# Antibody side chains at an acidic site on a BON domain protein

The site posed a problem of mixed chemistry: its helices and loops placed many carboxylates beside hydrophobic side chains. An antibody Fv had to cover the nonpolar surface while leaving nearby charges solvated or paired. The target was a BON domain-containing protein from Micromonosporaceae, possibly a single domain of it. Every structure and binding outcome reported here was computed rather than measured.

Target sequence: MIIDQHVESELHQLLIEDERIAEQGIRVVRTEDGVSLVGEVESADRRDLICQVIAEAFPELPVHCNIGLTRVHEPQDVEEL

Starting Fv: VH: QVQLVQSGAEVKKPGESVKVSCKASGYTFTDYAIHWVRQAPGQGLEWMGWINLRNDRIQYNEKFKGRVTITADKSTSTAYMELSSLRSEDTAVYYCARLGYYDAYWGQGTTVTVSS VL: DIQMTQSPSSLSASVGDRVTITCKASQNVLSLLAWYQQKPGKAPKLLISSADRLGSGVPSRFSGSGSGTDFTLTISSLQPEDFATYFCQQHYRAPRTFGQGTKVEIK

Predicted complex (target, then binder):
Amino acid sequence: MIIDQHVESELHQLLIEDERIAEQGIRVVRTEDGVSLVGEVESADRRDLICQVIAEAFPELPVHCNIGLTRVHEPQDVEEL
Amino acid sequence: QVQLVQSGAEVKKPGESVKVSCKASGYTFTDYAIHWVRQAPGQGLEWMGWINLRNDRIQYNEKFKGRVTITADKSTSTAYMELSSLRSEDTAVYYCARLGYYDAYWGQGTTVTVSS
Amino acid sequence: DIQMTQSPSSLSASVGDRVTITCKASQNVLSLLAWYQQKPGKAPKLLISSADRLGSGVPSRFSGSGSGTDFTLTISSLQPEDFATYFCQQHYRAPRTFGQGTKVEIK
């Protein structure tokens, strides 16, 4: 399935405007057969909610949920310069 | 070619149950959702629920409040919808459908008549 | 639940006429609205998805527009095979609700 720019735009609009989600830092990246959601959120529960809401609106679109969890990286090597 | 073939017409009495089957062919059954939609005589379309075969999630229209059960058998590419505690107002044509972003495919419909 | 209200409920038109049907959602559905055509005794047929995306094999005289809560289906030049009932459906949230339908009849 070839994903056009309209599907990508609608997914992004959903991420921003759905009151259950309201996330502005998640990117929608086209893949060969679907899309990948990329970014970071505060918890696994929030990641799972976002991916479930997307699957509700686009049940037949392959969606790869590559949303990571926000961490405070302890300053060791890089940030102590 | 994509095809959804439903089981035949049913005549039921109030209080009974009906189970409608929907056999899918011509595509990868587990990549799509199957929706159930009914239409009473002379009326509009009413979404009953769906099973998302990609992730096995099921959602129901709360109007039916536990009277509807949607299942699927992946080995036979067949979805099922069972409606219990039938009432005369459940008389309708029941459709299964694959409702995609680019296309939609509907079964031929199954007439269920509920009469005393 | 998101209620979908169509206008008009029915209309009479002649071959060649421009026909416009509207659909109003009770709350924001983004652009996730489909239009279906249904002829007597037949299952519905997809015309438009996502407000303005023409379905596969659907003639170009059909077009859709709108976003948010207000949507329009237009048939630019009505053909004999277009006399049918038309439904909108939001595909944003469950339950995926339909409008009550608009019957297009020959004048």
């Amino acid at each position: 399935m070839i994903i056009d720019q309209h599907v990508e735009s609608e997914l992004h609009q959903l991420l921003i405007e759905d009151e259950r989600i309201a996330e502005q830092g998640i990117r929608v990246v086209r893949t060969e057969d679907g899309v990948s959601l990329v970014g970071e959120v505060e918890s696994a529960d929030r990641r799972d909610l976002i991916c479930q809401v997307i699957a509700e609106a686009f049940p037949e679109l392959p969606v790869h949920c590559n949303i990571g969890l926000t961490r405070v990286h302890e300053p060791q090597d890089v940030e102590e310069l | 070619q994509v095809q959804l073939v439903q089981s035949g017409a049913e005549v039921k009495k109030p209080g009974e149950s009906v189970k409608v089957s929907c056999k899918a062919s011509g595509y990868t059954f587990t990549d799509y959702a199957i929706h159930w939609v009914r239409q009473a005589p002379g009326q509009g379309l009413e979404w009953m629920g769906w099973i998302n075969l990609r992730n096995d999630r099921i959602q129901y229209n709360e109007k039916f409040k536990g009277r509807v059960t949607i299942t699927a058998d992946k080995s036979t590419s067949t979805a099922y919808m069972e409606l219990s505690s039938l009432r005369s107002e459940d008389t309708a044509v029941y459709y299964c459908a694959r409702l995609g972003y680019y296309d939609a495919y509907w079964g031929q419909g199954t007439t269920v008549t509920v009469s005393s | 639940d998101i209620q979908m209200t169509q206008s008009p409920s029915s209309l009479s038109a002649s071959v060649g006429d421009r026909v416009t049907i509207t659909c109003k959602a009770s709350q924001n559905v983004l652009s996730l609205l489909a239009w279906y055509q249904q002829k007597p005794g037949k299952a519905p047929k997809l015309l438009i998805s996502s407000a303005d995306r023409l379905g596969s094999g659907v003639p170009s005289r059909f077009s859709g527009s709108g976003s948010g809560t207000d949507f329009t289906l237009t048939i630019s030049s009505l053909q004999p095979e277009d006399f049918a009932t038309y439904f909108c459906q939001q595909h944003y949230r469950a339950p995926r609700t339909f409008g009550q339908g608009t019957k297009v009849e020959i004048k």

Residues were numbered sequentially along each chain, without an antibody numbering scheme. The prefixes H: and L: mark the binder's heavy and light chains, and unprefixed residues belong to the target. Each design was compared with the parent sequence, the best obtained up to that point.

## 1. Position 57 of CDR-H2

Relative to the starting Fv, H:Arg57Gln gave a better predicted binder. The arginine had only grazed Gln52, and the glutamine only grazed Ala55, so these marginal contacts did not explain the gain. The substitution was carried forward.

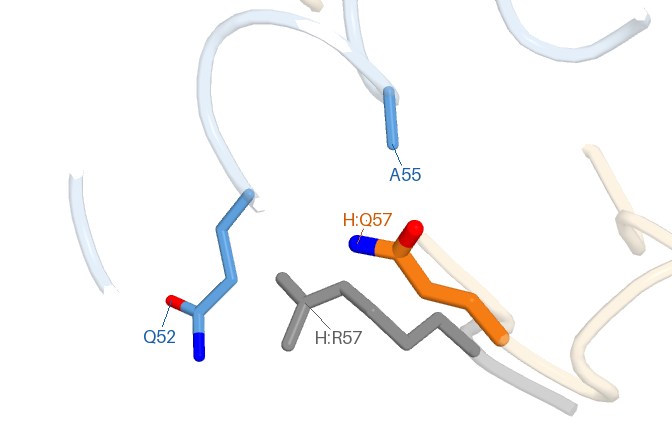
H:Arg57Gln near Gln52 and Ala55, with the old side chain in gray, the new one in orange and target residues in blue. Throughout, dashed lines are the polar contacts of just the one model drawn; the text counts only contacts that most of the models share.

## 2. Four positions in CDR-L1 and CDR-L3

Together, L:Asn28Gly, L:Leu30Phe, L:Tyr92Arg and L:Arg96Asn sharply reduced predicted binding. In the parent, L:Asn28 had hydrogen-bonded to Glu17, and L:Leu30 had rested against Gln13, Leu14 and Glu17. L:Tyr92 had covered Leu14 and bonded to Asp18, while L:Arg96 had bonded to the backbone of Glu56 and Ala57. The variant could not be placed reliably on the target, and no single substitution could be blamed. All were discarded.

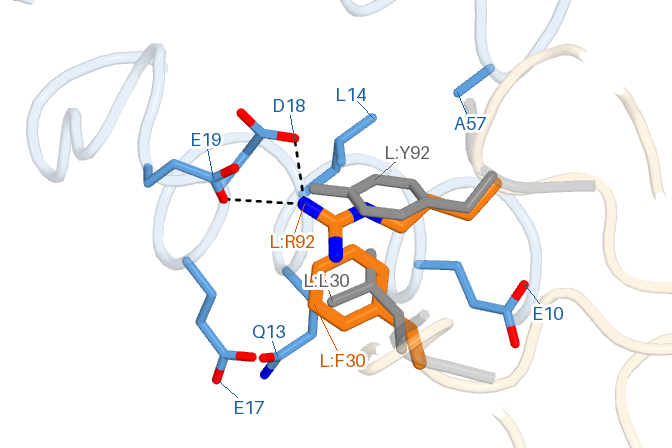
L:Tyr92Arg and L:Leu30Phe with target residues including Leu14, Glu17 and Asp18.

## 3. One position in each light-chain CDR

After L:Asn28Ala, L:Ser50Asn and L:Arg93Lys, the binder was predicted to hold the target more loosely than the parent did. Alanine could not maintain the hydrogen bond to Glu17, and L:Asn50 lost the serine's bonds to His6 and Glu10. L:Lys93 lacked the arginine's salt bridges to Asp18 and Glu19 but stayed near the like-charged Arg20. These polar losses probably added up, and the parent was retained.

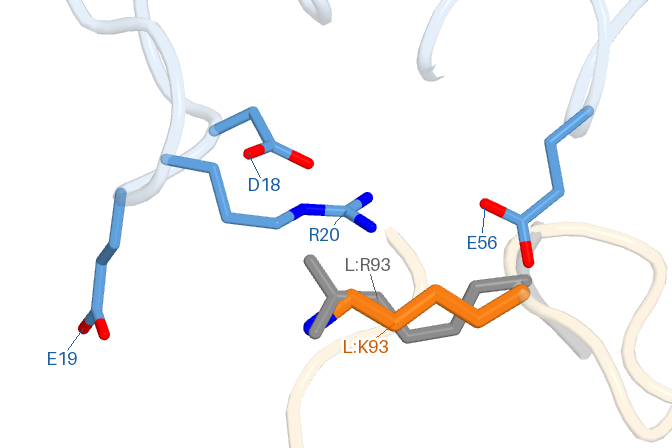
L:Arg93Lys with Asp18, Glu19, Arg20 and Glu56.

## 4. CDR-H1 and the CDR-H3 tyrosines

The modelled complex bearing H:Ala33Pro, H:Tyr101Thr and H:Tyr102Thr was much looser than the parent's. H:Pro33 added contact with Glu60 to that with Pro59. H:Thr101 gained a side-chain bond to Glu60 but gave up the tyrosine's contacts with Met1, His6, Val7 and Glu10, and H:Thr102 no longer reached Met1 or Ile2. Threonine was presumably too short to replace the rings along the target's N-terminal segment. The set was dropped.

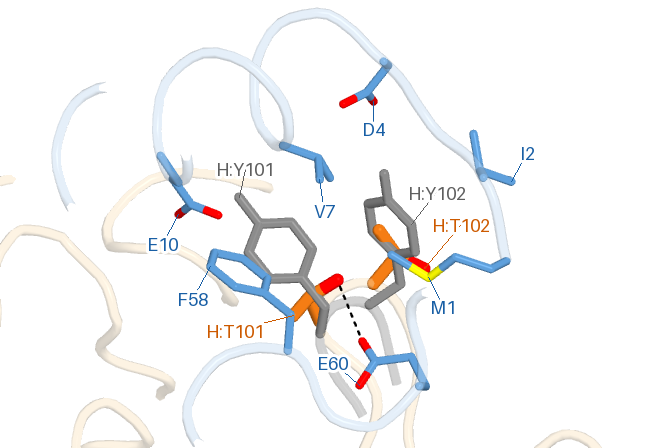
H:Tyr101Thr and H:Tyr102Thr with target residues including Met1, Val7, Glu10 and Glu60.

## 5. Position 92 of CDR-L3

With L:Tyr92Asp, the binder's predicted hold loosened greatly. No dependable binding geometry emerged. The substitution removed a ring that had covered Leu14 and a hydrogen bond to Asp18, and it probably brought a repelling carboxylate near that acid. Tyrosine was kept.

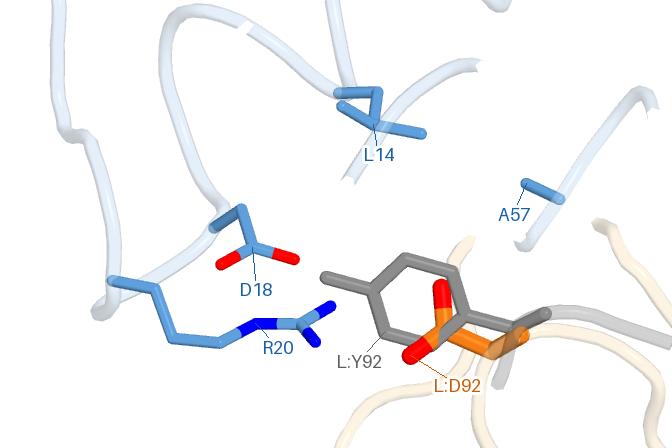
L:Tyr92Asp overlaid on the parent's pose, with Leu14, Asp18, Arg20 and Ala57.

## 6. CDR-H1, CDR-H3 and CDR-L3

Compared with the parent, H:Ala33Val, H:Leu99Tyr and L:Ala94Val produced a better predicted binder. H:Val33 touched Glu60 as well as Pro59, H:Tyr99 brushed Glu60, and L:Val94 preserved the alanine's contact and backbone hydrogen bond with Glu56.

Elsewhere, H:His35 gained a bond to Glu60, and H:Arg54 gained bonds to the backbone of Pro59 and Leu61. H:Tyr32 lost contact with Glu60, and H:Tyr101 lost its bonds to His6 and Glu60. The larger side chains may have seated this target loop more favorably, although their contributions were not separated. All three entered the parent sequence.

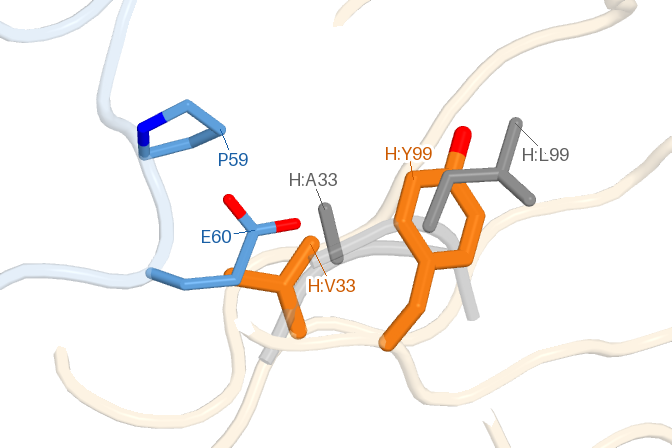
H:Ala33Val and H:Leu99Tyr with Pro59 and Glu60.

## 7. CDR-H3 and CDR-L1

In combination, H:Tyr99Ile, H:Gly100Thr, L:Ser31Gln and L:Leu32Trp left predicted binding essentially unaltered. H:Thr100 met Met1 and Glu60, and L:Trp32 extended the leucine's coverage from Phe58 to Glu10 and Leu14. H:Ile99 and L:Gln31 remained peripheral. However, the bond from H:His35 to Glu60 and the salt bridge from L:Arg53 to Asp4 disappeared, which may have offset the added packing. The parent was unchanged.

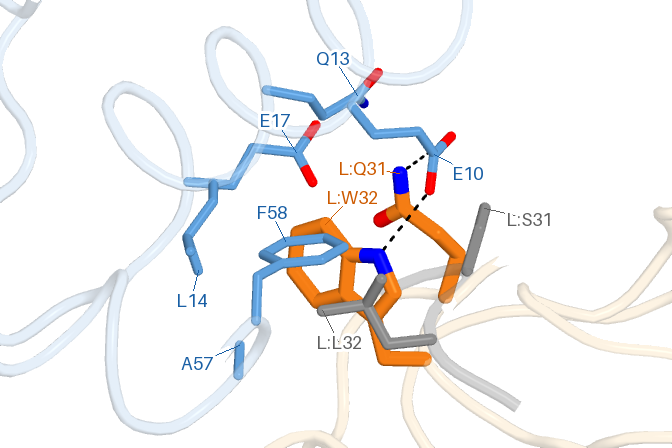
L:Leu32Trp and L:Ser31Gln with target residues including Glu10, Gln13, Leu14 and Phe58.

## 8. Both CDR3 loops

After H:Tyr102Ser, L:Arg93Tyr and L:Val94Ala, the binder was expected to grip far more loosely than the parent. H:Ser102 lost the tyrosine's bond to Asp4 and scarcely reached Ile2. L:Tyr93 removed a like charge near Arg20, but positions 93 and 94 both disengaged from Glu56, as did H:Trp50. Because L:Ala94 had bonded to Glu56 in earlier designs, its withdrawal probably depended on the accompanying changes. None was adopted.

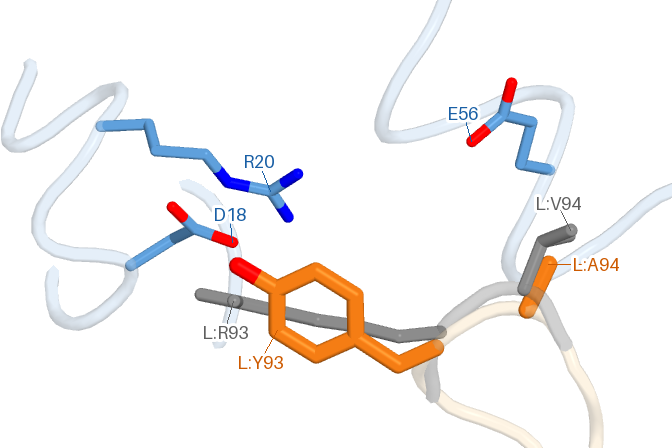
L:Arg93Tyr and L:Val94Ala with Asp18, Arg20 and Glu56.

## 9. CDR-H3, CDR-L1 and CDR-L2

The complex carrying H:Tyr99Met, L:Leu30Ser and L:Arg53Leu was predicted to be looser than the parent's. L:Ser30 traded nonpolar contact with Leu14 for a hydrogen bond to Glu10, while H:Tyr101 lost its own bond to that acid. L:Leu53 still met His6 but could not pair with Asp4, and H:Met99 stayed marginal. Reduced coverage of Leu14 was one plausible cost among several. The parent was kept.

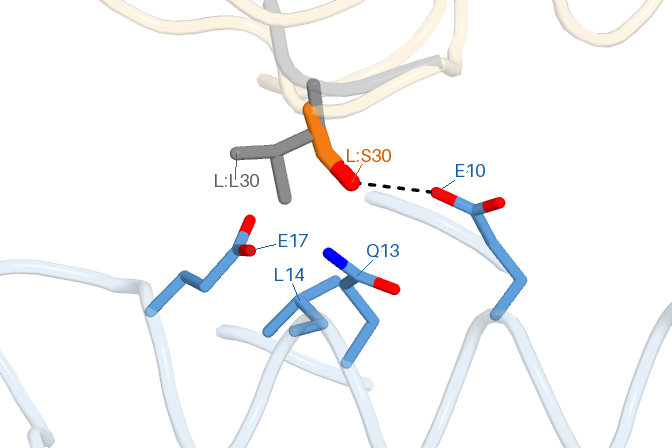
L:Leu30Ser with Glu10, Gln13, Leu14 and Glu17.

## 10. CDR-H1, CDR-L1 and CDR-L2

With H:Tyr32Trp, L:Leu30Ile, L:Asp52Ser and L:Arg53Ala, the computed hold on the target tightened. H:Trp32 reached Met1 and Glu60, where the tyrosine had lacked persistent contact. L:Ile30 spread from Leu14 to Gln13, Glu17 and Asp18, and neighboring L:Ser31 gained a bond to Gln13. Position 52 stayed off the interface, although serine removed a negative charge from a binder facing an acidic target.

L:Ala53 gave up the Asp4 salt bridge and the His6 contact, and both H:Tyr101 and L:Ser50 lost their bonds to Glu10. Broader packing appeared to outweigh these losses, though no substitution was tested alone. All four were carried forward.

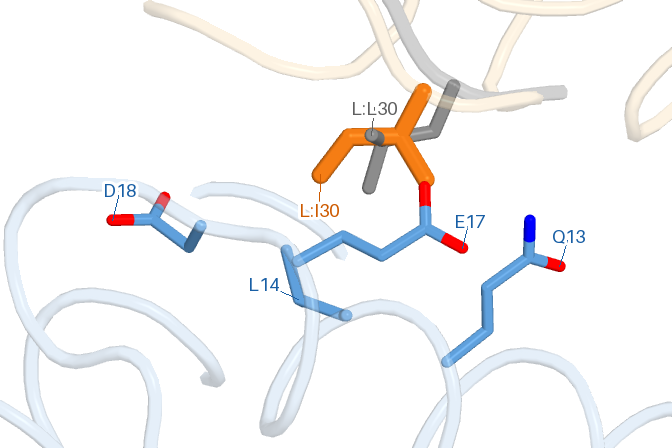
L:Leu30Ile with Gln13, Leu14, Glu17 and Asp18.

## 11. Position 30 of CDR-L1

Relative to the parent, L:Ile30Trp gave a much poorer predicted binder. Tryptophan still met Leu14, Glu17 and Asp18, and L:Tyr92 gained a bond to Arg20, but positions 30 and 31 both lost Gln13. The indole may have fitted this helix face poorly, although the contacts only partly explained so large a decline. Isoleucine was retained.

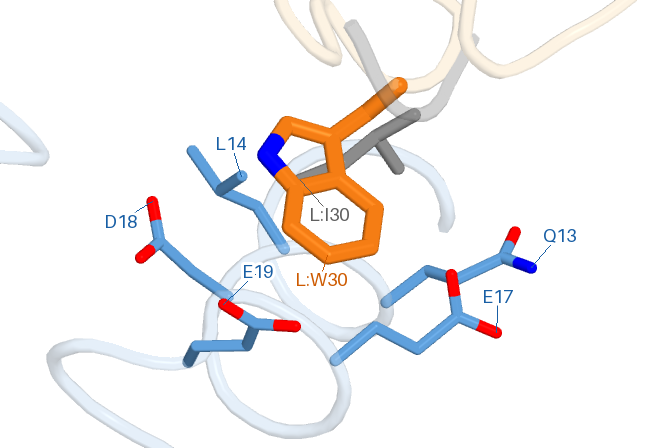
L:Ile30Trp with target residues including Gln13, Leu14, Glu17 and Asp18.

## 12. Position 96 of CDR-L3

In this binder, L:Arg96Asp severely reduced predicted binding. The variant's position on the target was uncertain. Arginine had donated hydrogen bonds to the backbone of Glu56 and Ala57, at a helix end where exposed carbonyls typically favor a cation. Aspartate was shorter, oppositely charged and unable to donate such bonds, which likely explained the result. It was discarded.

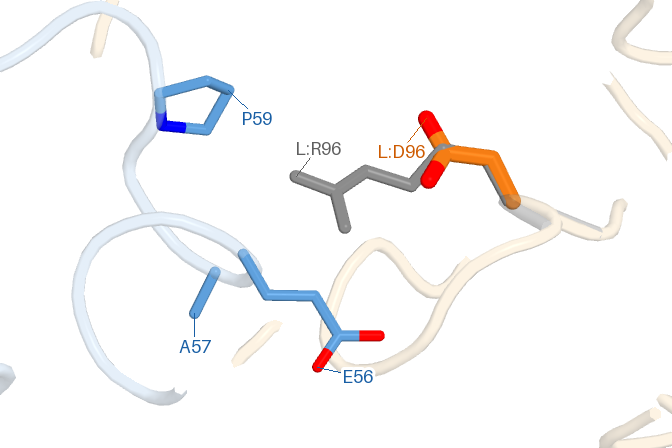
L:Arg96Asp overlaid on the parent's pose, with Glu56, Ala57 and Pro59.

## 13. Four positions across the heavy-chain CDRs

After H:Asp31Val, H:Asn52Tyr, H:Tyr99Leu and H:Tyr101Arg, the modelled binder held on less tightly than the parent. H:Arg101 formed a salt bridge with Glu10 and touched His6, but abandoned Met1 and Val7. H:Tyr52 lay against Glu60 and lost the asparagine's bond to the Pro59 backbone, while H:Val31 and H:Leu99 only skimmed Glu60. H:His35 and H:Arg54 also lost bonds to this loop. The new ion pair apparently did not compensate, and the set was dropped.

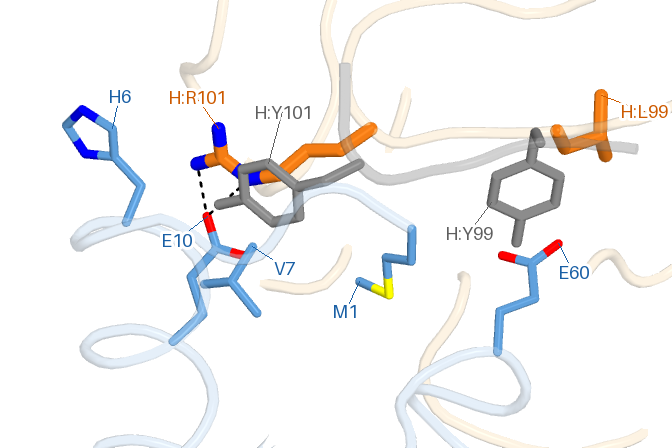
H:Tyr101Arg and H:Tyr99Leu with Met1, His6, Val7, Glu10 and Glu60.

## 14. Position 92 of CDR-L3

The complex bearing L:Tyr92Trp was predicted to be far looser than the parent's. Tryptophan preserved contact with Leu14 and Asp18 but not the hydrogen bond to Asp18. Across the interface, H:Arg54 lost its bonds to Pro59 and Leu61, suggesting a shift in the binder's seating. Together with design 5, this implied a need for both tyrosine's ring and its hydroxyl. Tyrosine remained in place.

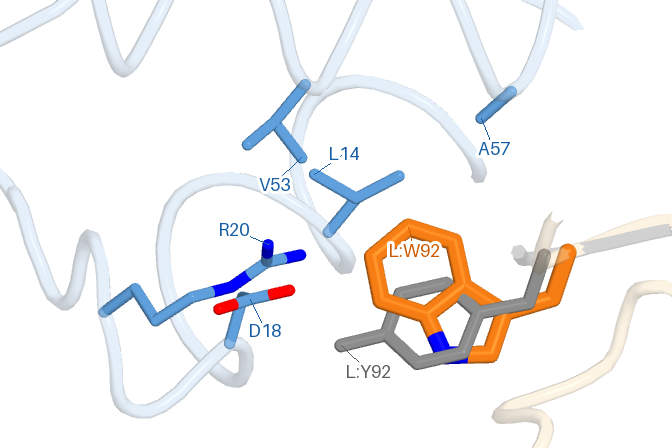
L:Tyr92Trp with target residues including Leu14, Asp18 and Arg20.

## 15. Position 94 of CDR-L3

With L:Val94Tyr, the expected hold loosened markedly. Tyrosine still touched Glu56, but a bond to that residue's backbone replaced the one made by the valine's own backbone. H:Trp50 lost contact with Glu56, and H:Arg54 lost its bond to Leu61. Since alanine and valine had both been accommodated here, the ring probably crowded its neighbors. Valine was kept.

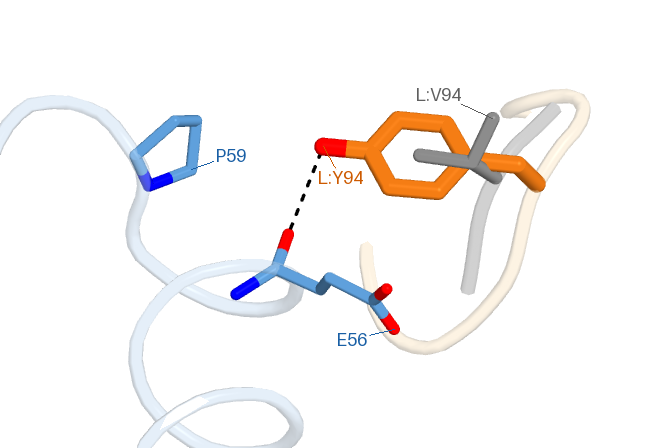
L:Val94Tyr with Glu56 and Pro59.

## 16. CDR-H2 and both CDR3 loops

Against the parent, H:Arg54Ile, H:Tyr101Leu, L:Tyr92Asn and L:Arg96Asn yielded a far poorer predicted binder. No trustworthy complex was obtained. The replaced arginines had bonded to the target backbone at Glu56, Ala57 and Pro59 through Leu61, while the tyrosines had covered Met1, Val7, Leu14 and Asp18. Removing these anchors together probably left too little to orient the binder. None of the substitutions was retained.

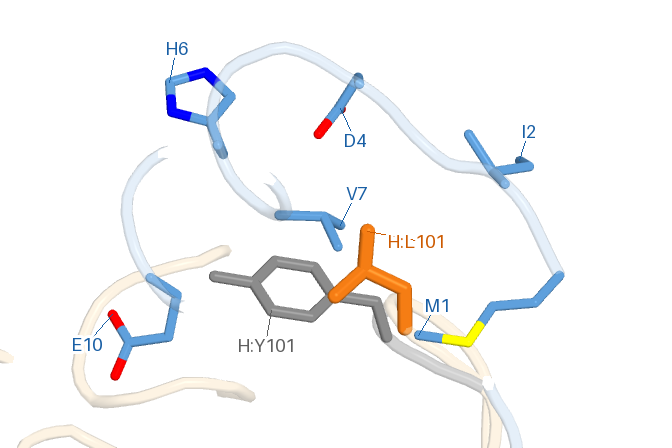
H:Tyr101Leu overlaid on the parent's pose, with target residues including Met1, His6, Val7 and Glu10.

## 17. CDR-H2, CDR-L1 and CDR-L2

Jointly, H:Trp50Phe, L:Ile30Leu, L:Leu32Phe and L:Ser50Arg greatly reduced computed binding. L:Arg50 gained a salt bridge with Glu10, and L:Phe32 exchanged contact with Glu10 for Ala57. However, H:Phe50 no longer reached Glu56, L:Leu30 lost Gln13 and Asp18, and L:Ser31 lost its bond to Gln13. As in design 13, an ion pair with Glu10 seemed insufficient to offset scattered losses. The parent was retained.

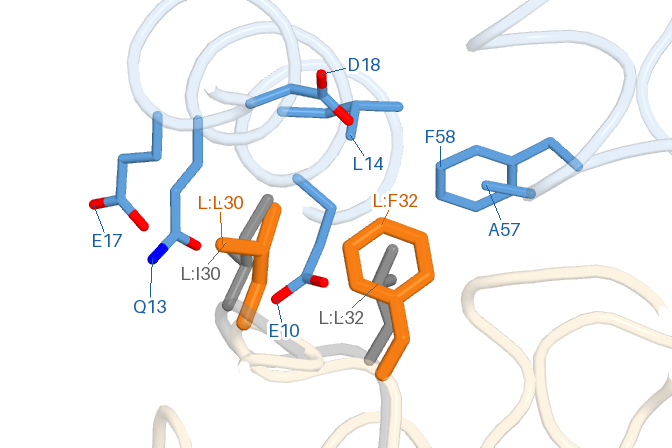
L:Ile30Leu and L:Leu32Phe with target residues including Glu10, Gln13, Leu14 and Phe58.

## Final design

Design 10 was the best overall, with a confidently modelled interface and far better predicted binding than the starting Fv. It carried H:Tyr32Trp, H:Ala33Val, H:Arg57Gln, H:Leu99Tyr, L:Leu30Ile, L:Asp52Ser, L:Arg53Ala and L:Ala94Val.

Final Fv: VH: QVQLVQSGAEVKKPGESVKVSCKASGYTFTDWVIHWVRQAPGQGLEWMGWINLRNDQIQYNEKFKGRVTITADKSTSTAYMELSSLRSEDTAVYYCARYGYYDAYWGQGTTVTVSS VL: DIQMTQSPSSLSASVGDRVTITCKASQNVISLLAWYQQKPGKAPKLLISSASALGSGVPSRFSGSGSGTDFTLTISSLQPEDFATYFCQQHYRVPRTFGQGTKVEIK

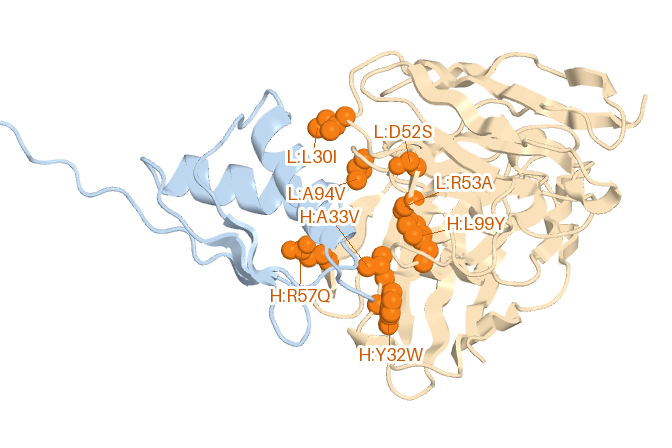
The final complex, with the target in pale blue, the binder in pale orange and side chains that differ from the start as orange spheres.

## What the predictions favored

Single substitutions gave the clearest evidence. Around Leu14, the predictions favored a compact hydrophobe at L:30 and tyrosine at L:92, whose hydroxyl could bond to Asp18. At Glu56 and Ala57, they favored a small side chain at L:94 and arginine at L:96 as a donor to the target backbone. Glutamine was preferred to arginine at H:57, for reasons the contacts left unclear.

The heavy-chain interface was supported less directly, by combined substitutions and the final model. H:Trp32, H:Val33 and H:Trp50 supplied packing around Pro59 and Glu60, while H:His35, H:Asn52 and H:Arg54 supplied hydrogen bonds to that loop. Aromatic rings at H:101 and H:102 covered the N-terminal segment.

The predictions argued against aspartate at L:92 or L:96, tryptophan at L:30 or L:92, and tyrosine at L:94. Salt bridges to Glu10 did not rescue designs that lost other contacts, and the one to Asp4 was dispensable. Despite its acidity, this site appeared to favor closely fitted nonpolar side chains and well-placed hydrogen-bond donors over added positive charge.